# Reading a nanobody interface with a minor tail protein, substitution by substitution

The surface this nanobody covers is a patch of helices and adjoining loops on a minor tail protein. One helical stretch offers mostly hydrophobic side chains, while another displays a lysine and an arginine near a leucine.

The target sequence, which may be one domain of the protein: MKFSGDYLYRARVVAYPEGSHHDVDYGGEIHTEPVPGWRPPGWRPEGNYIDIMNTDEFVWPVTNQVYASRTTAKKRADLLESFGATAVVERSSRIEWPEEAAS

The starting nanobody (VHH): QVQLVESGGGLVQPGRSLRLSCAASGYLIMYDDVAWYRQAPGKQRELVASITDDGSTNYADSVKGRFTISRDNGKNTVYLQMNSLKPEDTAVYYCNVIDSEYWGQGTQVTVSS

The predicted pose of the binder on its target:
Amino acid sequence: MKFSGDYLYRARVVAYPEGSHHDVDYGGEIHTEPVPGWRPPGWRPEGNYIDIMNTDEFVWPVTNQVYASRTTAKKRADLLESFGATAVVERSSRIEWPEEAAS
Amino acid sequence: QVQLVESGGGLVQPGRSLRLSCAASGYLIMYDDVAWYRQAPGKQRELVASITDDGSTNYADSVKGRFTISRDNGKNTVYLQMNSLKPEDTAVYYCNVIDSEYWGQGTQVTVSS
Repeated sequence: MKFSGDYLYRARVVAYPEGSHHDVDYGGEIHTEPVPGWRPPGWRPEGNYIDIMNTDEFVWPVTNQVYASRTTAKKRADLLESFGATAVVERSSRIEWPEEAAS
Repeated sequence: QVQLVESGGGLVQPGRSLRLSCAASGYLIMYDDVAWYRQAPGKQRELVASITDDGSTNYADSVKGRFTISRDNGKNTVYLQMNSLKPEDTAVYYCNVIDSEYWGQGTQVTVSS
């Protein structure tokens, strides 16, 4: 059960590798996006990557997930770091339910 | 775009077997833990089995010894082998990349004489 604990956890990227992202202007709104063609040093699409991902581009592991365990968040942070990012695991405030004292 | 697609469900008699597949596209599941959940009408969704990225497994007590979860990372697919099926196993089965919002749409398993 993912929410049986008192806290939630996330992996947060503190920094991406220099040159991995660039700003793109969408009608006056600037978005920071991965640079097309950028890949971690030595990384290549191997095995069935292209079939699975429908691209030969490097795709960063997702970072917008909240996890029920520190271990899962740490695995995500370590994966991000394996590709050259700097990442940390953050813990939420204690989860409180309205009728916690009655249960 | 991330998709999980379950397949392999059906209508079977008690004591028979089915193998469910969960194939992912747009997302490499090899780095994550994956679980099968099930939900019968009027009941809460329950964990059935899980498998870690390195292959360790866990099972609900109600399916231990009958169900086996496995993964084939080369096919980006997770399986649930379901043996000795019982009417109580009747449910929609979902796969989930644990701790993510990635769920399949489900596959129906019906065990009935």

Numbering runs sequentially along each chain and follows no antibody scheme. All structures and outcomes here come from computational comparisons, not measurements. Each variant is built on and compared with the incumbent, the best design up to that point.

## 1. Variant I98T

Binder I98, in CDR3, has no consistent contact with the target. For this binder, I98T is predicted to help binding, and it becomes the incumbent.

The threonine only grazes target Y67 and T72. A smaller, more polar residue may suit the loop better, but such light contacts do not explain the gain.

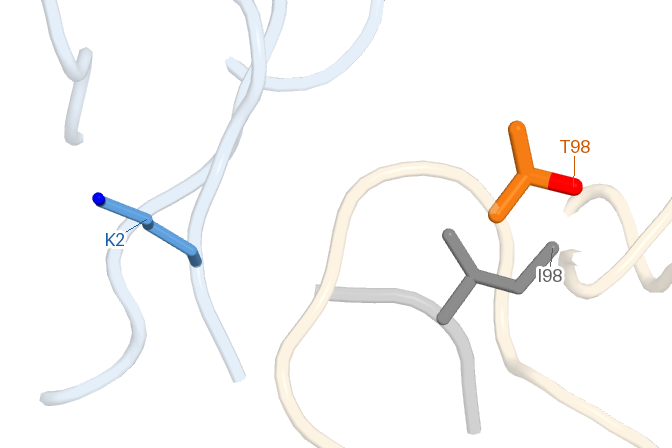
I98T near target K2, with the old side chain in gray, the new one in orange and the target in blue. Each close-up shows one of several predicted models, with close polar atoms joined by dashes; the text follows the consensus of the predictions, so the two can differ.

## 2. Variant D53S, D99N

Binder D53, in CDR2, forms a salt bridge with target K75. D99, in CDR3, hydrogen-bonds to target S69 and T72, lies against A68 and T72, and makes a backbone hydrogen bond with A68. Together, the substitutions are expected to weaken the complex, so the incumbent stays.

S53 makes no lasting contact. N99 touches target Y67 and A68 but keeps only the hydrogen bond to T72, and binder S100 leaves Y67. The thinner polar network is a plausible cause, though the two substitutions cannot be separated here.

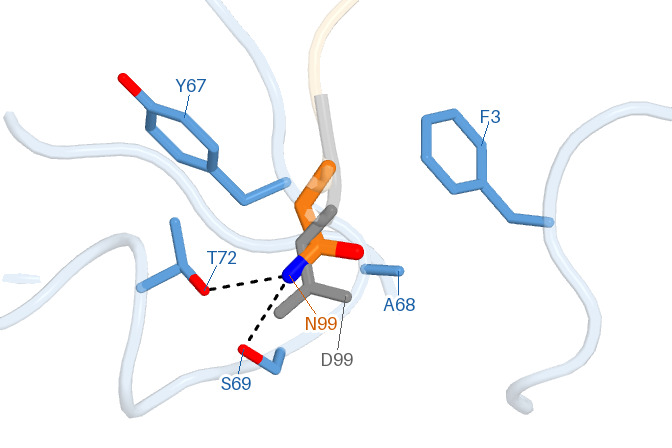
D99N with target F3, Y67, A68, S69 and T72.

## 3. Variant S100A

Binder S100, in CDR3, rests against target Q65 and Y67. The binder with S100A should bind less avidly than the incumbent, according to the prediction, and is set aside.

Alanine keeps Q65 but loses Y67, and binder D99 no longer nestles against target T72. In this background, removing the hydroxyl seems to loosen the seating of CDR3.

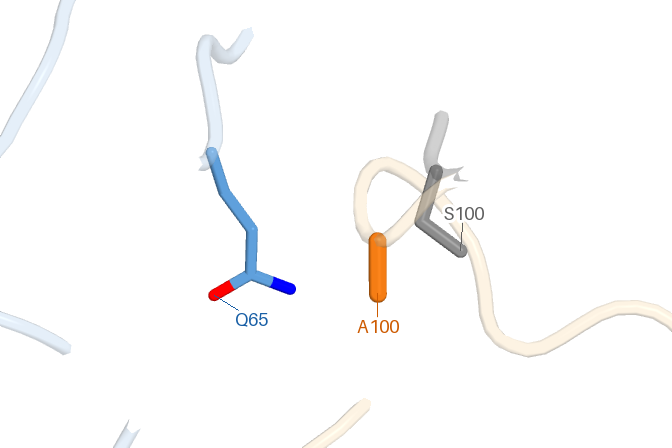
S100A beside target Q65, with the old binder laid onto the new pose.

## 4. Variant L28Y

Binder L28, in CDR1, sits against the helical cluster of target Y49, I52 and M53. The L28Y variant is predicted to bind worse and is dropped.

Tyrosine retains only Y49. Its long, flat ring probably cannot follow the contour that leucine fits.

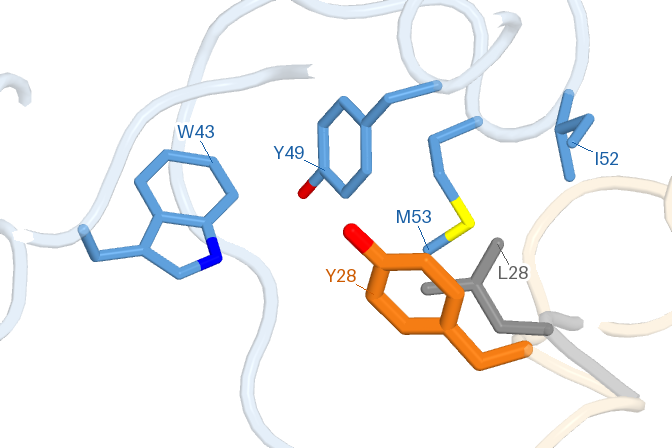
L28Y with target W43, Y49, I52 and M53.

## 5. Variant Y31I

Binder Y31, in CDR1, leans on target L79. The predicted verdict on Y31I is a large setback, and the incumbent holds.

The variant cannot be placed reliably on the target, so there are no new contacts to interpret. Isoleucine is hydrophobic too, which suggests that the reach or shape of tyrosine matters here.

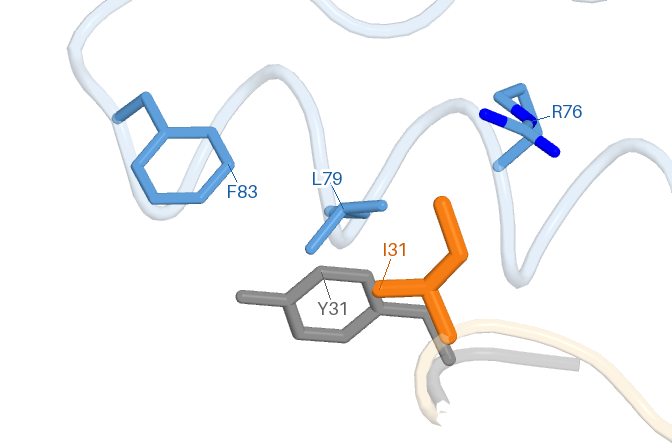
Y31I with target R76, L79 and F83.

## 6. Variant D33T, S100D

Binder D33, in CDR1, forms a salt bridge with target K75, while S100 touches target Q65 and Y67. With D33T and S100D, this binder is modelled to grip the target worse, and neither is kept.

Again, no dependable pose emerges. Removing a charge partner for K75 could be costly, as could putting a carboxylate against an uncharged stretch of loop.

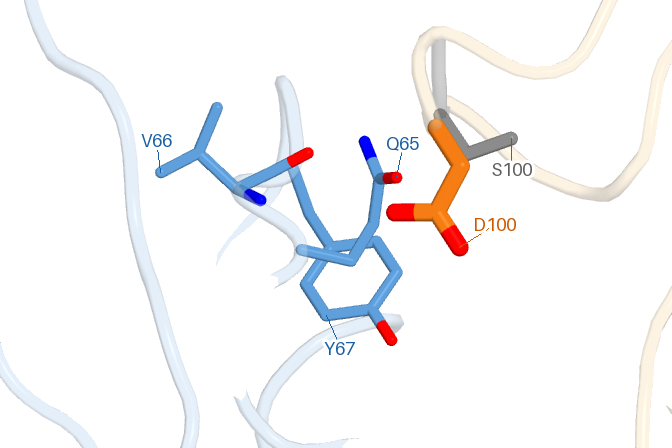
S100D near target Q65, V66 and Y67, with the variant laid onto the earlier design's pose.

## 7. Variant D33E, E101R

Binder D33 pairs with target K75, and E101, in CDR3, brushes target F3, Q65 and V66. For this binder, D33E with E101R is predicted to hinder binding, so the incumbent is unchanged.

The nanobody settles in a different position. E33 loses the salt bridge and only skims target Q65, while R101 finds no stable partner. Binder D99 and S100 also lose their packing against target A68 and Y67, respectively. Keeping the charge at 33 does not preserve the bridge in this pair, but either substitution could drive the movement.

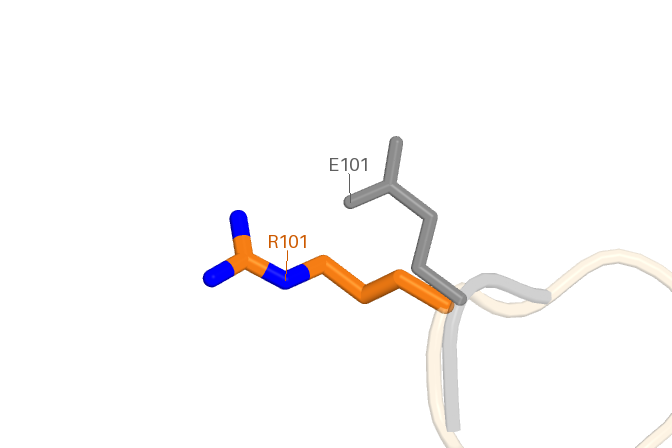
E101R, with the old binder laid onto the new pose and no target residue close enough to draw.

## 8. Variant G26F

Binder G26, in CDR1, makes a backbone-to-backbone hydrogen bond with target I52. G26F is expected to strengthen the complex, and this variant takes over as the incumbent.

Phenylalanine preserves that bond and adds packing against target M53 and N54, probably extending the hydrophobic contact around binder L28. Elsewhere, binder V2 meets target Q65, E101 settles against V66, and S100 gains a hydrogen bond to Q65 while losing Y67.

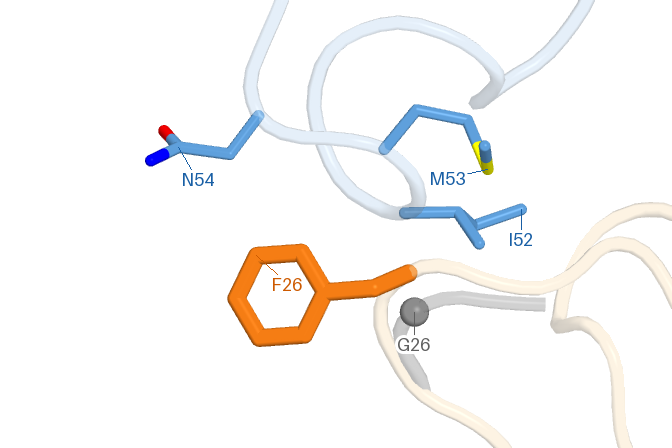
G26F with target I52, M53 and N54.

## 9. Variant S100M

Binder S100 now hydrogen-bonds to target Q65. The binder with S100M is predicted to bind about as avidly as the incumbent, which stays in place.

Methionine lies against Q65, while binder E101 loses its packing with target V66. The hydrogen bond appears replaceable, and the extra bulk brings no evident net benefit.

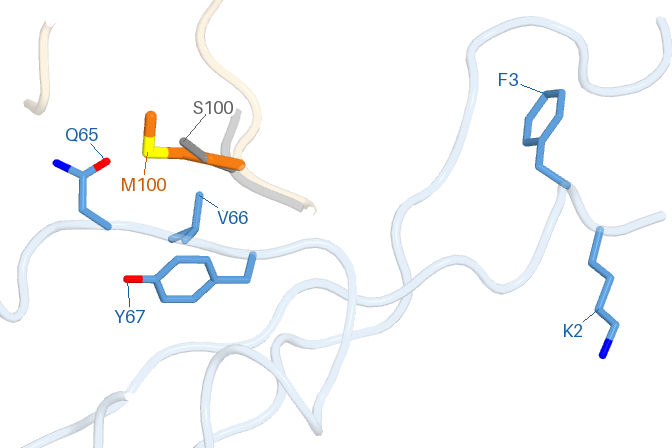
S100M with target K2, F3, Q65, V66 and Y67.

## 10. Variant S100P

The starting point is again binder S100 and its hydrogen bond to target Q65. The S100P variant is computed to bind much worse and is discarded.

Proline still touches Q65, but the whole binder moves. Binder V2 loses target Q65, F26 loses M53, and Y27 loses its hydrogen bond to R76. Since methionine is tolerated, the likely trouble is proline's constrained backbone rather than the missing hydroxyl.

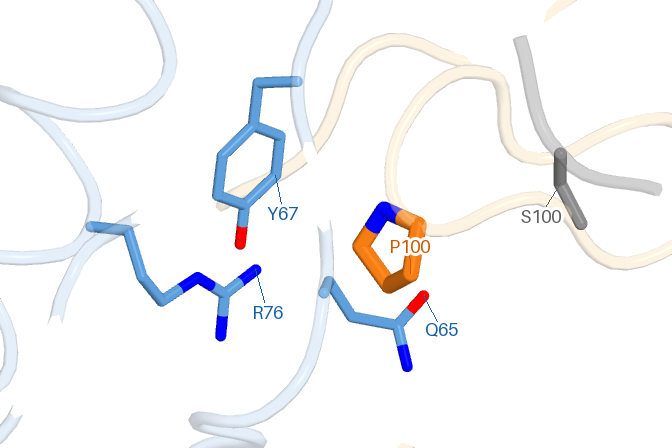
S100P with target Q65, Y67 and R76, with the old binder laid onto the new pose.

## 11. Variant N96T, T98S

In CDR3, binder N96 has no regular target contact and T98 lightly touches target Y67 and T72. In summary, N96T with T98S is a predicted neutral change, and it is not carried forward.

T96 stays clear of the target, and S98 grazes the same residues as threonine. Binder V2 and S100 lose their packing and hydrogen bond, respectively, with target Q65, and E101 loses its packing with V66. Those peripheral contacts may contribute little.

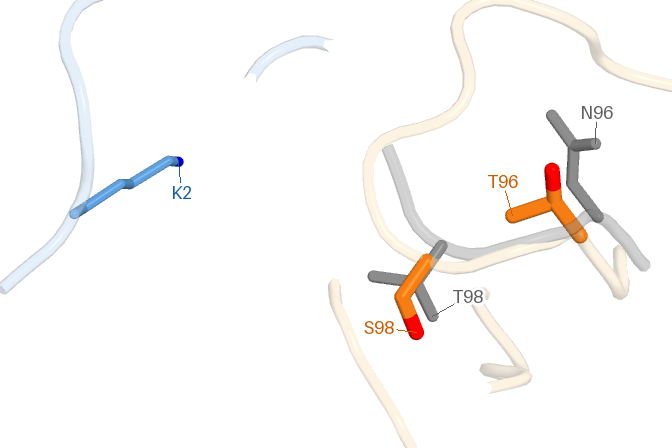
T98S and N96T near target K2.

## 12. Variant V97D

Binder V97, in CDR3, makes only glancing contact with target Y67. With V97D, this binder is predicted to grip the target far worse, so valine stays.

Aspartate hydrogen-bonds to target Q65, and binder Y31 gains F83. However, binder V2 loses target Q65, F26 loses M53, and D99 loses its hydrogen bond to S69. Valine may support the loop in a way that a charged residue cannot.

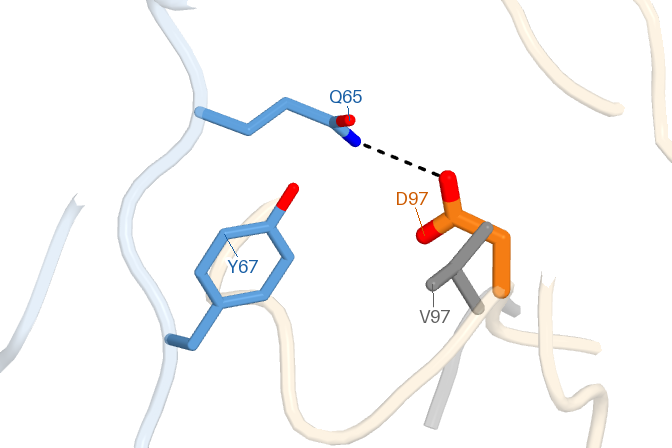
V97D with target Q65 and Y67.

## 13. Variant L28V, D53S

Binder L28 contacts target Y49, I52 and M53, and binder D53 bridges to target K75. For this binder, L28V with D53S is predicted to hinder binding severely, and the incumbent remains.

The modelled complex is too uncertain to read. Valine may be too short for the hydrophobic cluster, but the salt bridge is removed at the same time, so this variant cannot assign the blame.

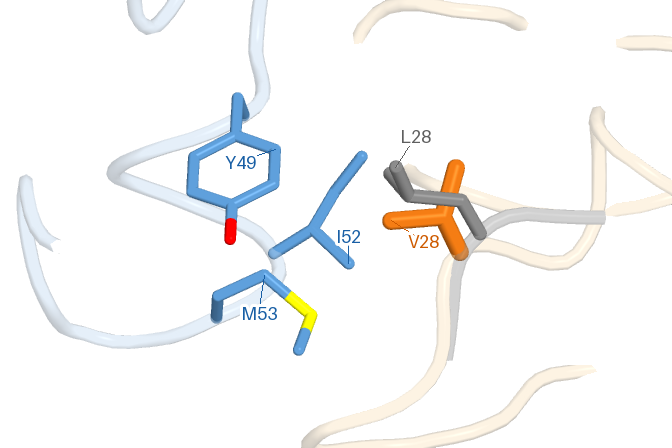
L28V with target Y49, I52 and M53.

## 14. Variant S100A, E101I

Binder S100 hydrogen-bonds to target Q65, and E101 lies against target F3, L8 and V66. The two substitutions are expected to strengthen the complex, and both enter the new incumbent.

A100 touches target Y67. I101 keeps F3, L8 and V66, adds Y67, and forms a backbone hydrogen bond with V66. Binder D99 trades packing against target A68 for S69.

Isoleucine plausibly suits this nonpolar patch better than glutamate does. S100A alone is unfavorable in variant 3, but that background differs and E101I is never tried alone, so the credit belongs to the pair.

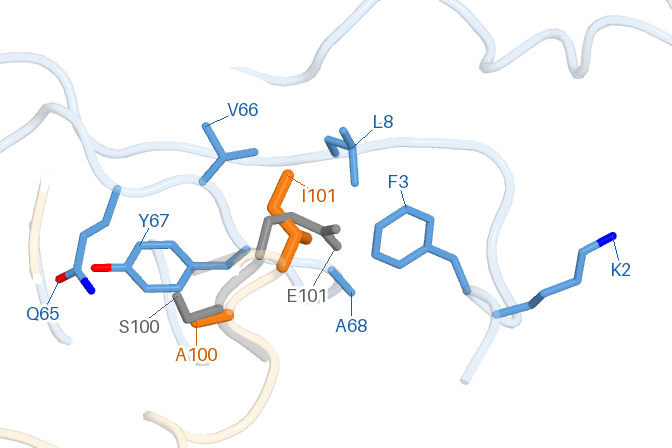
E101I and S100A with target K2, F3, L8, Q65, V66, Y67 and A68.

## 15. Variant D32Y

Binder D32, in CDR1, forms a salt bridge with target R76. The binder with D32Y is predicted to bind far less avidly than the incumbent and is not retained.

Tyrosine touches and hydrogen-bonds to R76 but offers no charge pairing. Binder Y27 also loses its contact with target V62 and its hydrogen bonds to Q65 and R76. The small acid probably both pairs with the arginine and leaves room for Y27.

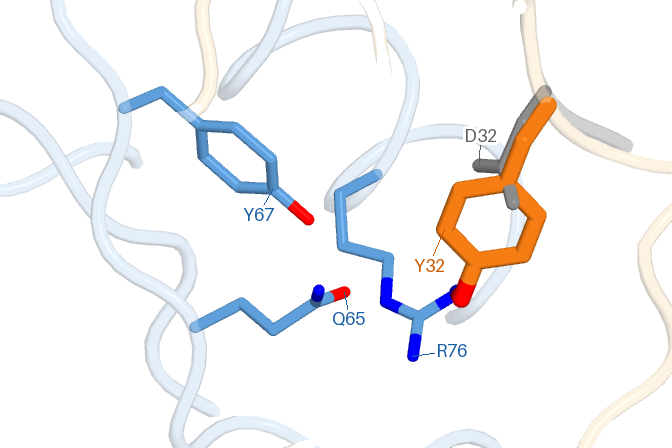
D32Y with target Q65, Y67 and R76.

## 16. Variant D53S

This time the only change is at binder D53, a salt-bridge partner of target K75. The D53S variant is modelled to bind about as well, so the incumbent keeps its place.

Serine hydrogen-bonds to K75, although binder Y37 loses target M1 and I101 loses F3. With binder D33 still available to the lysine, a second acid may be dispensable. That points suspicion toward D99N in variant 2 and L28V in variant 13, though their backgrounds differ from this one.

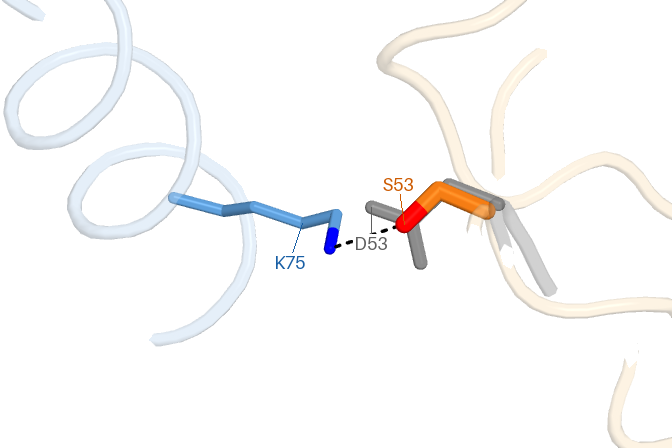
D53S beside target K75.

## 17. Variant L28N, Y31I

In CDR1, binder L28 covers target Y49, I52 and M53, and Y31 contacts target L79. The computed result for L28N with Y31I is a large setback, and the incumbent stands.

The binder docks differently. N28 has no persistent contact, and I31 makes a backbone hydrogen bond to target K75. Binder residues 100 to 102 gain contacts with target Q65, but V2 loses that residue, and F26 loses N54 and its bond with I52. Giving up both hydrophobic contacts probably unseats CDR1, consistent with the single substitutions at these positions.

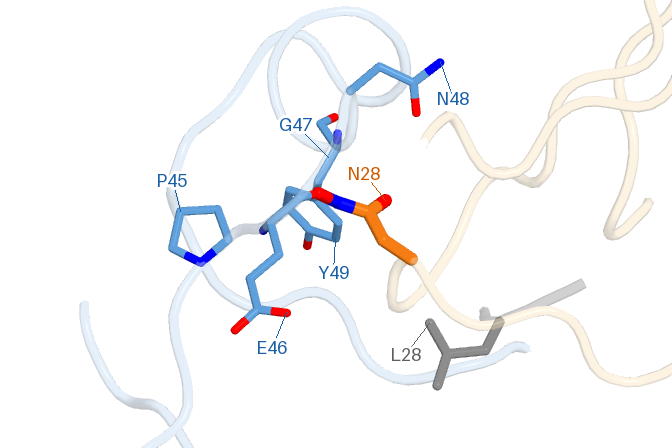
L28N with target P45, E46, G47, N48 and Y49, with the old binder laid onto the new pose.

## What this target wants from a binder

The best design overall is variant 14, carrying G26F, I98T, S100A and E101I. It is predicted to bind far better than the start, with moderate confidence in the modelled interface.

Its sequence: QVQLVESGGGLVQPGRSLRLSCAASFYLIMYDDVAWYRQAPGKQRELVASITDDGSTNYADSVKGRFTISRDNGKNTVYLQMNSLKPEDTAVYYCNVTDAIYWGQGTQVTVSS

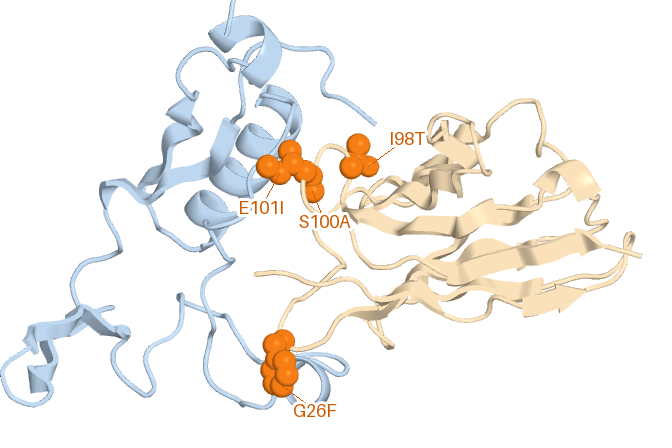
The whole final complex, with the target in pale blue, the binder in pale orange and the side chains that differ from the start as orange spheres.

In CDR1, the predictions favor phenylalanine at binder position 26 against target M53 and N54, leucine at 28 against Y49, I52 and M53, and tyrosine at 31 against L79. Shape seems to matter as much as hydrophobicity.

They also favor aspartate at binder 32 for target R76, with Y27 bonded alongside. Aspartate at 33 is worth keeping for target K75, though it is only changed in pairs, whereas binder 53 tolerates serine.

In CDR3, the favored combination is valine at 97, a small polar residue at 98, aspartate at 99 for target A68, S69 and T72, and alanine at 100 together with isoleucine at 101, which covers target F3, L8, V66 and Y67.

The predictions argue against tyrosine at binder 28 or 32, isoleucine at 31, aspartate at 97 and proline at 100. A new hydrogen bond is a poor trade when it comes with the loss of established contacts elsewhere.